The starting design is a 68-residue minibinder that lays the face of a four-stranded sheet against its target, a GAF domain-containing protein from Bordetella.

Target sequence: MESRTLQLLHQACGAVAARGGREALYRALDHALGELVGHRLFTILYTSPDAQQVIRLYSNQPGAYPVSGAKKMGPTPWGDLVIRRGQPYIGNTADDIRWAFFDHELIASLGCDSVLNIPVVVEGKTLGTLNLLHQAGWYEERHVALATPFAYLLAPVFEAVRHEAGPA

Starting design: EKKIIKKVNPNSGLSFTEEELDEIMEVAEKEAKRRGKNGEMEITYRGQELHVMFVKTEKLRYLAVDAV

The binder's strands meet the target's loop residues Phe102 and Asp103, the helix carrying Glu105 and Leu106, and a second loop around Ala64 and Tyr65. Nearby, the binder's Glu40 forms salt bridges with the target's Arg56 and Lys71. All structures and binding outcomes here are computed, not measured.

## Trial 1: Ile5Pro

Ile5, in the binder's first strand, packs against the target's Glu105. What happens if it becomes proline?

Prediction: A large loss. Pro5 still touches Glu105, so the contacts do not explain it. Proline lacks a backbone NH and probably distorts the strand.

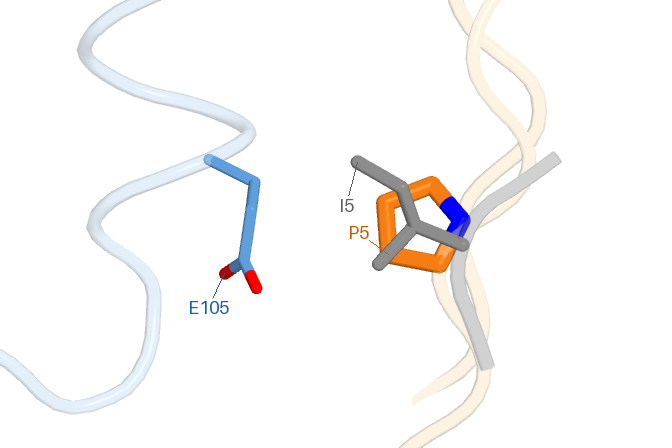
Ile5Pro beside the target's Glu105, with the old side chain gray, the new one orange and target residues blue. These views use one predicted model apiece and draw its polar contacts as dashes; the discussion ignores those that don't recur across predictions.

## Trial 2: Lys7Ala

Lys7, in the same binder strand, lies against the target's Phe102 and Glu105, hydrogen-bonding to the backbone of the first and forming a salt bridge with the second. How does alanine compare?

Prediction: The mutation is predicted to be very harmful. Ala7 keeps only the packing on Phe102, and its methyl group cannot replace the polar contacts, which likely accounts for the loss.

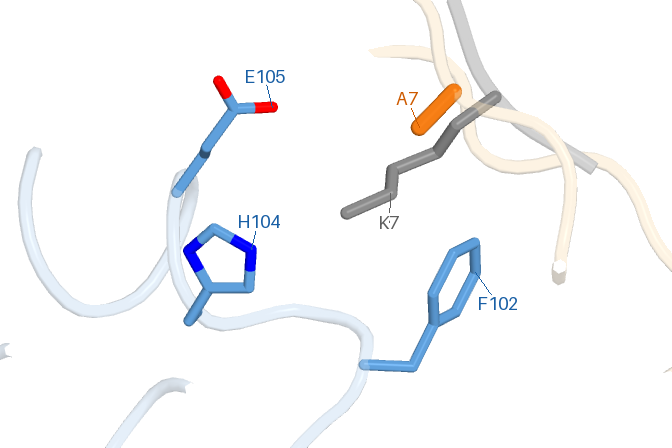
Lys7Ala with the target's Phe102, His104 and Glu105.

## Trial 3: Val55Ala

The binder's Val55, in the third strand, rests on the target's Ala64 and Leu106. What does alanine do here?

Prediction: It comes out behind in the prediction. Ala55 reaches Leu106 but not the target's Ala64, suggesting that valine's extra carbons usefully fill this nonpolar space.

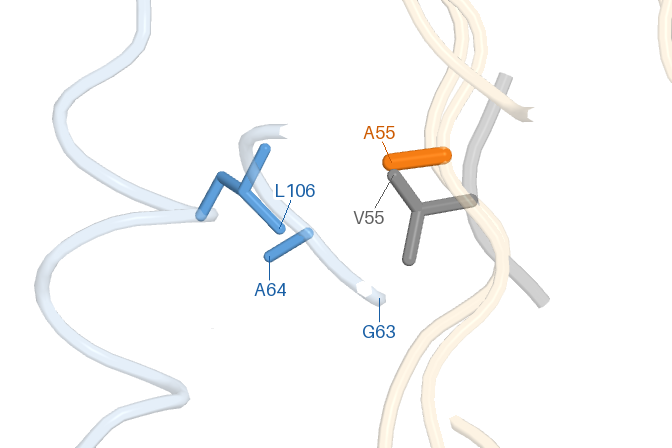
Val55Ala with the target's Gly63, Ala64 and Leu106.

## Trial 4: Asn38Asp

Asn38, in a binder loop, hydrogen-bonds to the backbone of the target's Gly63. How does aspartate fare?

Prediction: Asn38Asp is predicted to impair binding. Asp38 only grazes the target's Gly63 and Pro66, although the binder's Glu40 gains packing on Lys71. Aspartate has asparagine's shape but lacks its side-chain hydrogen-bond donor, which the target backbone may need.

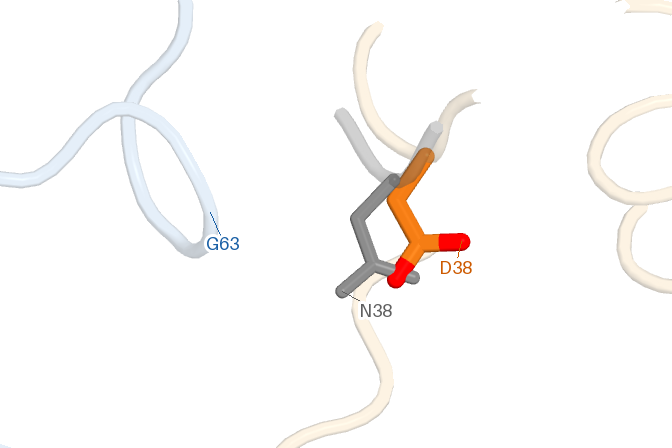
Asn38Asp near the target's Gly63.

## Trial 5: Ile5Val

The binder's Ile5 lies against the target's Glu105. What follows from replacing it with valine, one carbon smaller?

Prediction: A gain, making this the best design so far. Val5 also packs on Glu105, so the contact itself offers no explanation. Valine retains the beta branching that suits strands and may fit more comfortably. Ile5Val is carried forward.

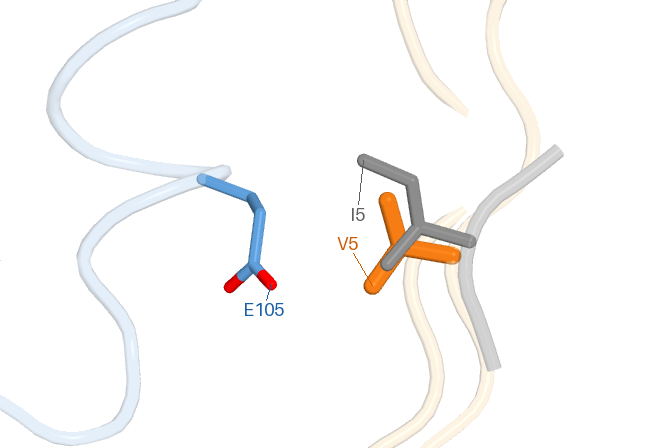
Ile5Val beside the target's Glu105.

## Trial 6: Lys7Ile

The binder's Lys7 makes both packing and polar contacts with the target's Phe102 and Glu105. What is the effect of isoleucine?

Prediction: The variant falls far behind the best design so far. Ile7 touches only Phe102, and the binder's Leu60 loses a contact it had made with the target's Ser109. Nonpolar bulk apparently cannot stand in for lysine's charged tip.

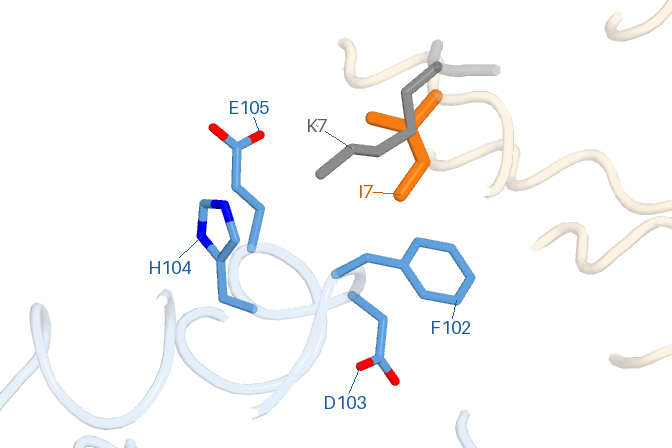
Lys7Ile with the target's Phe102, Asp103, His104 and Glu105.

## Trial 7: Val5Arg

The binder's Val5 packs on the target's acidic Glu105. How does arginine do in its place?

Prediction: It is predicted to be strongly deleterious. Arg5 keeps the packing and adds a salt bridge with Glu105, while the binder's Leu60 leaves the target's Ser109. The long, flexible side chain may support the strand less well or crowd Lys7, which already pairs with that glutamate.

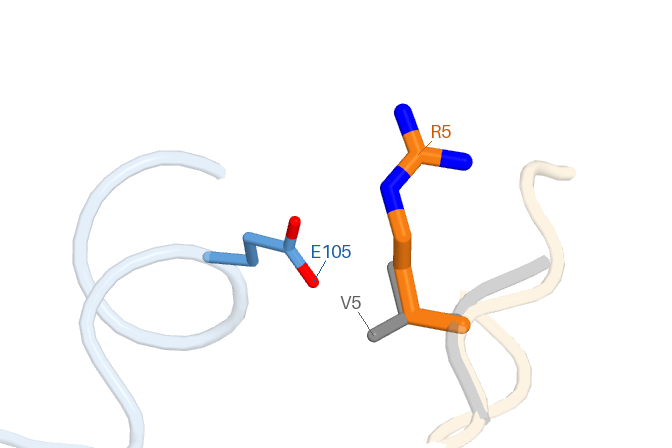
Val5Arg beside the target's Glu105.

## Trial 8: Lys7Gln

The binder's Lys7 bonds to the backbone of the target's Phe102 and pairs with Glu105. What changes with uncharged glutamine?

Prediction: A loss, though smaller than with alanine or isoleucine. Gln7 retains the packing and backbone bond and adds a hydrogen bond to the target's His104, but has no salt bridge. Elsewhere, the binder's Lys3 pairs with Glu105, its Ala64 meets Phe102, and its Leu60 loses Leu106 and Ser109. Keeping the backbone bond plausibly softens the loss of charge.

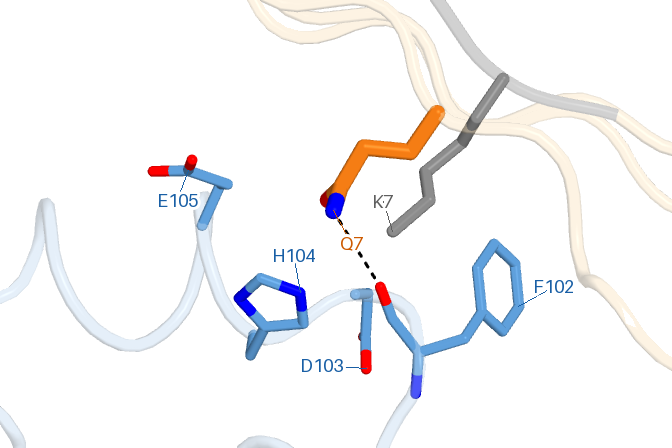
Lys7Gln with the target's Phe102, Asp103, His104 and Glu105.

## Trial 9: Tyr62Leu

Tyr62, in the binder's fourth strand, sits against the target's Asp103 and Leu106. What does leucine do there?

Prediction: The mutation is predicted to impair binding severely. Leu62 merely brushes Glu105 and Leu106. The binder's Ala64 gains contact with Phe102, but its Asn38 and Val55 let go of the target's Gly63 and Ala64, respectively. Tyrosine's broad ring may help seat the whole sheet.

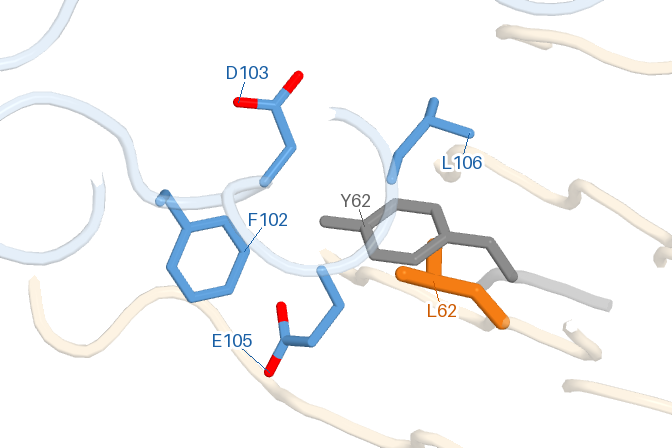
Tyr62Leu with the target's Phe102, Asp103, Glu105 and Leu106.

## Trial 10: Met53Ile

Met53, in the binder's third strand, packs against the target's Tyr65 and Leu106. How does isoleucine compare?

Prediction: It comes out far behind in the prediction. Ile53 loses Tyr65 and hardly reaches Leu106. Both side chains are nonpolar, so methionine's length and flexibility are probably what let it span these target residues.

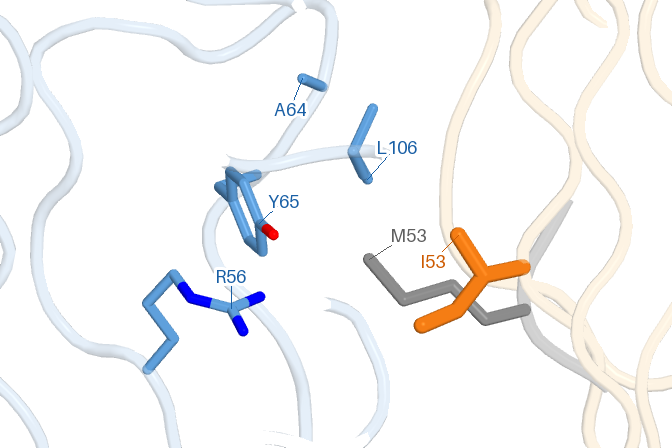
Met53Ile with the target's Arg56, Ala64, Tyr65 and Leu106.

## Trial 11: Leu60Val

Leu60, in the binder's fourth strand, touches the target's Leu106 and Ser109. What happens with valine?

Prediction: Leu60Val is predicted to be beneficial. Val60 packs on Ser109 and gives up Leu106, so added contact is not the reason. A shorter, beta-branched residue may favor the strand or ease its fit against the helix. The best design so far now carries Ile5Val and Leu60Val.

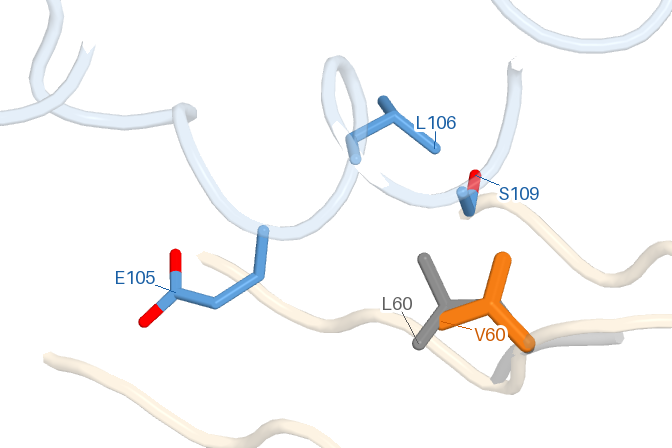
Leu60Val with the target's Glu105, Leu106 and Ser109.

## Trial 12: Tyr62Arg

The binder's Tyr62 covers the target's Asp103 and Leu106. What is the result of putting arginine there?

Prediction: A large loss. The variant has no reliably modeled pose, so its contacts are unknown. Arginine could in principle pair with aspartate, but a flexible, charged chain may be a poor substitute for a ring beside Leu106.

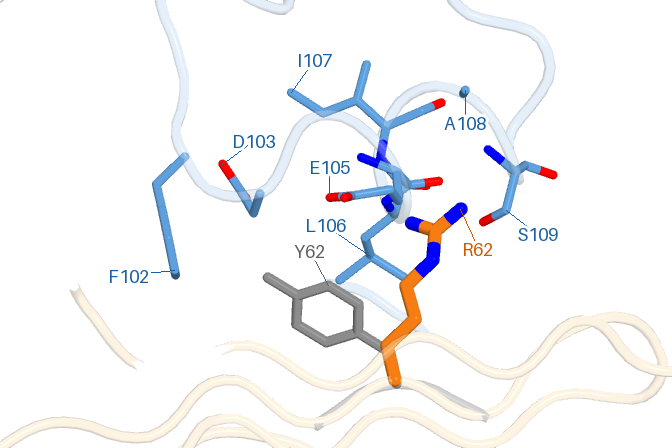
Tyr62Arg laid onto the earlier design's pose, with target residues Phe102, Asp103 and Glu105 through Ser109.

## Trial 13: Lys7Asn

The binder's Lys7 reaches both the backbone of the target's Phe102 and the charge of Glu105. How does asparagine fare?

Prediction: It is predicted to be highly harmful. Asn7 packs on Phe102 and hydrogen-bonds to Glu105, but the backbone bond and salt bridge are gone. Shorter than glutamine, it seems to lack the reach this position needs.

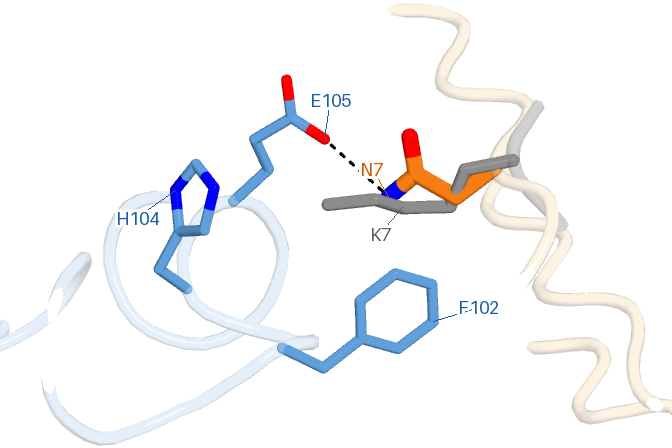
Lys7Asn with the target's Phe102, His104 and Glu105.

## Trial 14: Tyr62His

The ring of the binder's Tyr62 rests on the target's Asp103 and Leu106. What does histidine, another aromatic residue, do?

Prediction: This variant ends up well behind, a large predicted loss. His62 keeps Leu106 but not Asp103. The binder's Met53 also loses Leu106, while its Lys7 gains a hydrogen bond to the target's His104. As leucine, arginine and histidine all lose Tyr62's hold or pose, a large ring able to span both partners appears important.

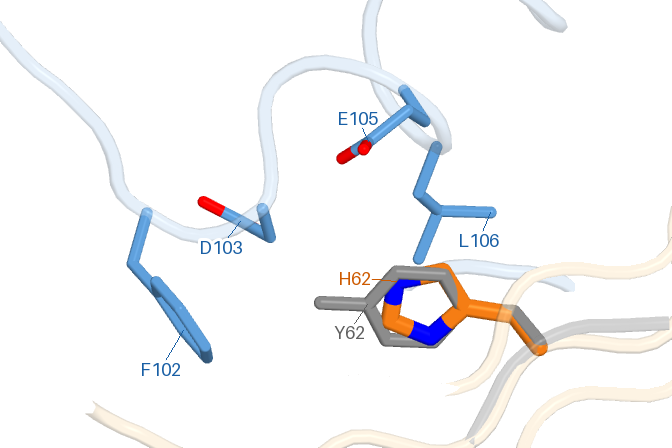
Tyr62His with the target's Phe102, Asp103, Glu105 and Leu106.

## Trial 15: Lys37Arg

Lys37, in a binder loop, makes glancing contact with the target's Val67. What is the effect of arginine?

Prediction: The mutation is predicted to be neutral and is not kept. Arg37 has no lasting contact with the target, though the binder's Lys59 now packs on Ser109. Exchanging positive side chains at the rim probably disturbs little.

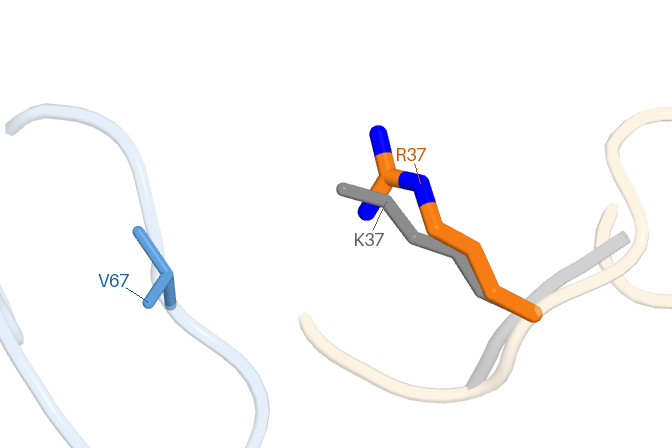
Lys37Arg near the target's Val67.

## Trial 16: Lys59Asn

Lys59, in the loop before the binder's fourth strand, lightly touches the target's Ser109. How does asparagine compare?

Prediction: Essentially no change, and the mutation is not kept. Asn59 hydrogen-bonds to the backbone of Ser109, but at the interface's edge that bond may simply replace one to water.

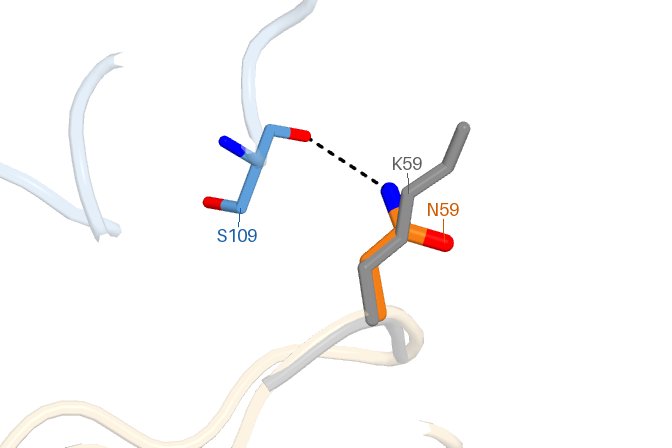
Lys59Asn near the target's Ser109.

## The best design

The best design overall combines Ile5Val and Leu60Val. It comes out far ahead of the starting design in the prediction, and its interface is modeled with confidence.

Final design: EKKIVKKVNPNSGLSFTEEELDEIMEVAEKEAKRRGKNGEMEITYRGQELHVMFVKTEKVRYLAVDAV

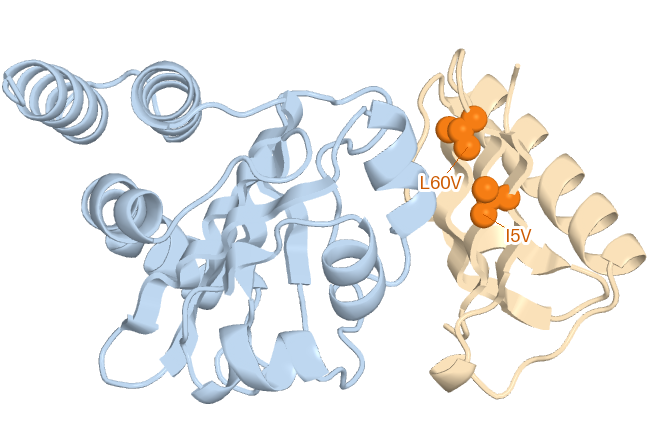
The whole final complex, with the target pale blue, the binder pale orange and the side chains changed by Ile5Val and Leu60Val as orange spheres.

## What this target wants

The predictions favor a sheet that covers the target's Leu106 with well-matched shapes: a long, flexible methionine at binder position 53 that extends to Tyr65, valine at 55 reaching the target's Ala64, and tyrosine at 62 spanning to Asp103. They also favor lysine at 7, long enough to bond to the Phe102 backbone and charged to pair with Glu105, and asparagine at 38 for the Gly63 backbone. Compact valines do best among the residues tried at 5 and 60, against Glu105 and Ser109.

The binder's Asn9, Pro10 and Ala64 also pack on Phe102, and its Glu40 pairs with Arg56 and Lys71, but their importance is untested. Loop positions 37 and 59 tolerate the substitutions tried.

The predictions argue against proline at 5, a negative charge at 38, removing the charge at 7, and shorter side chains at 53, 55 or 62. They also disfavor arginine at 5 or 62 despite the acidic target residues nearby: a new salt bridge or hydrogen bond does not by itself bring a predicted gain.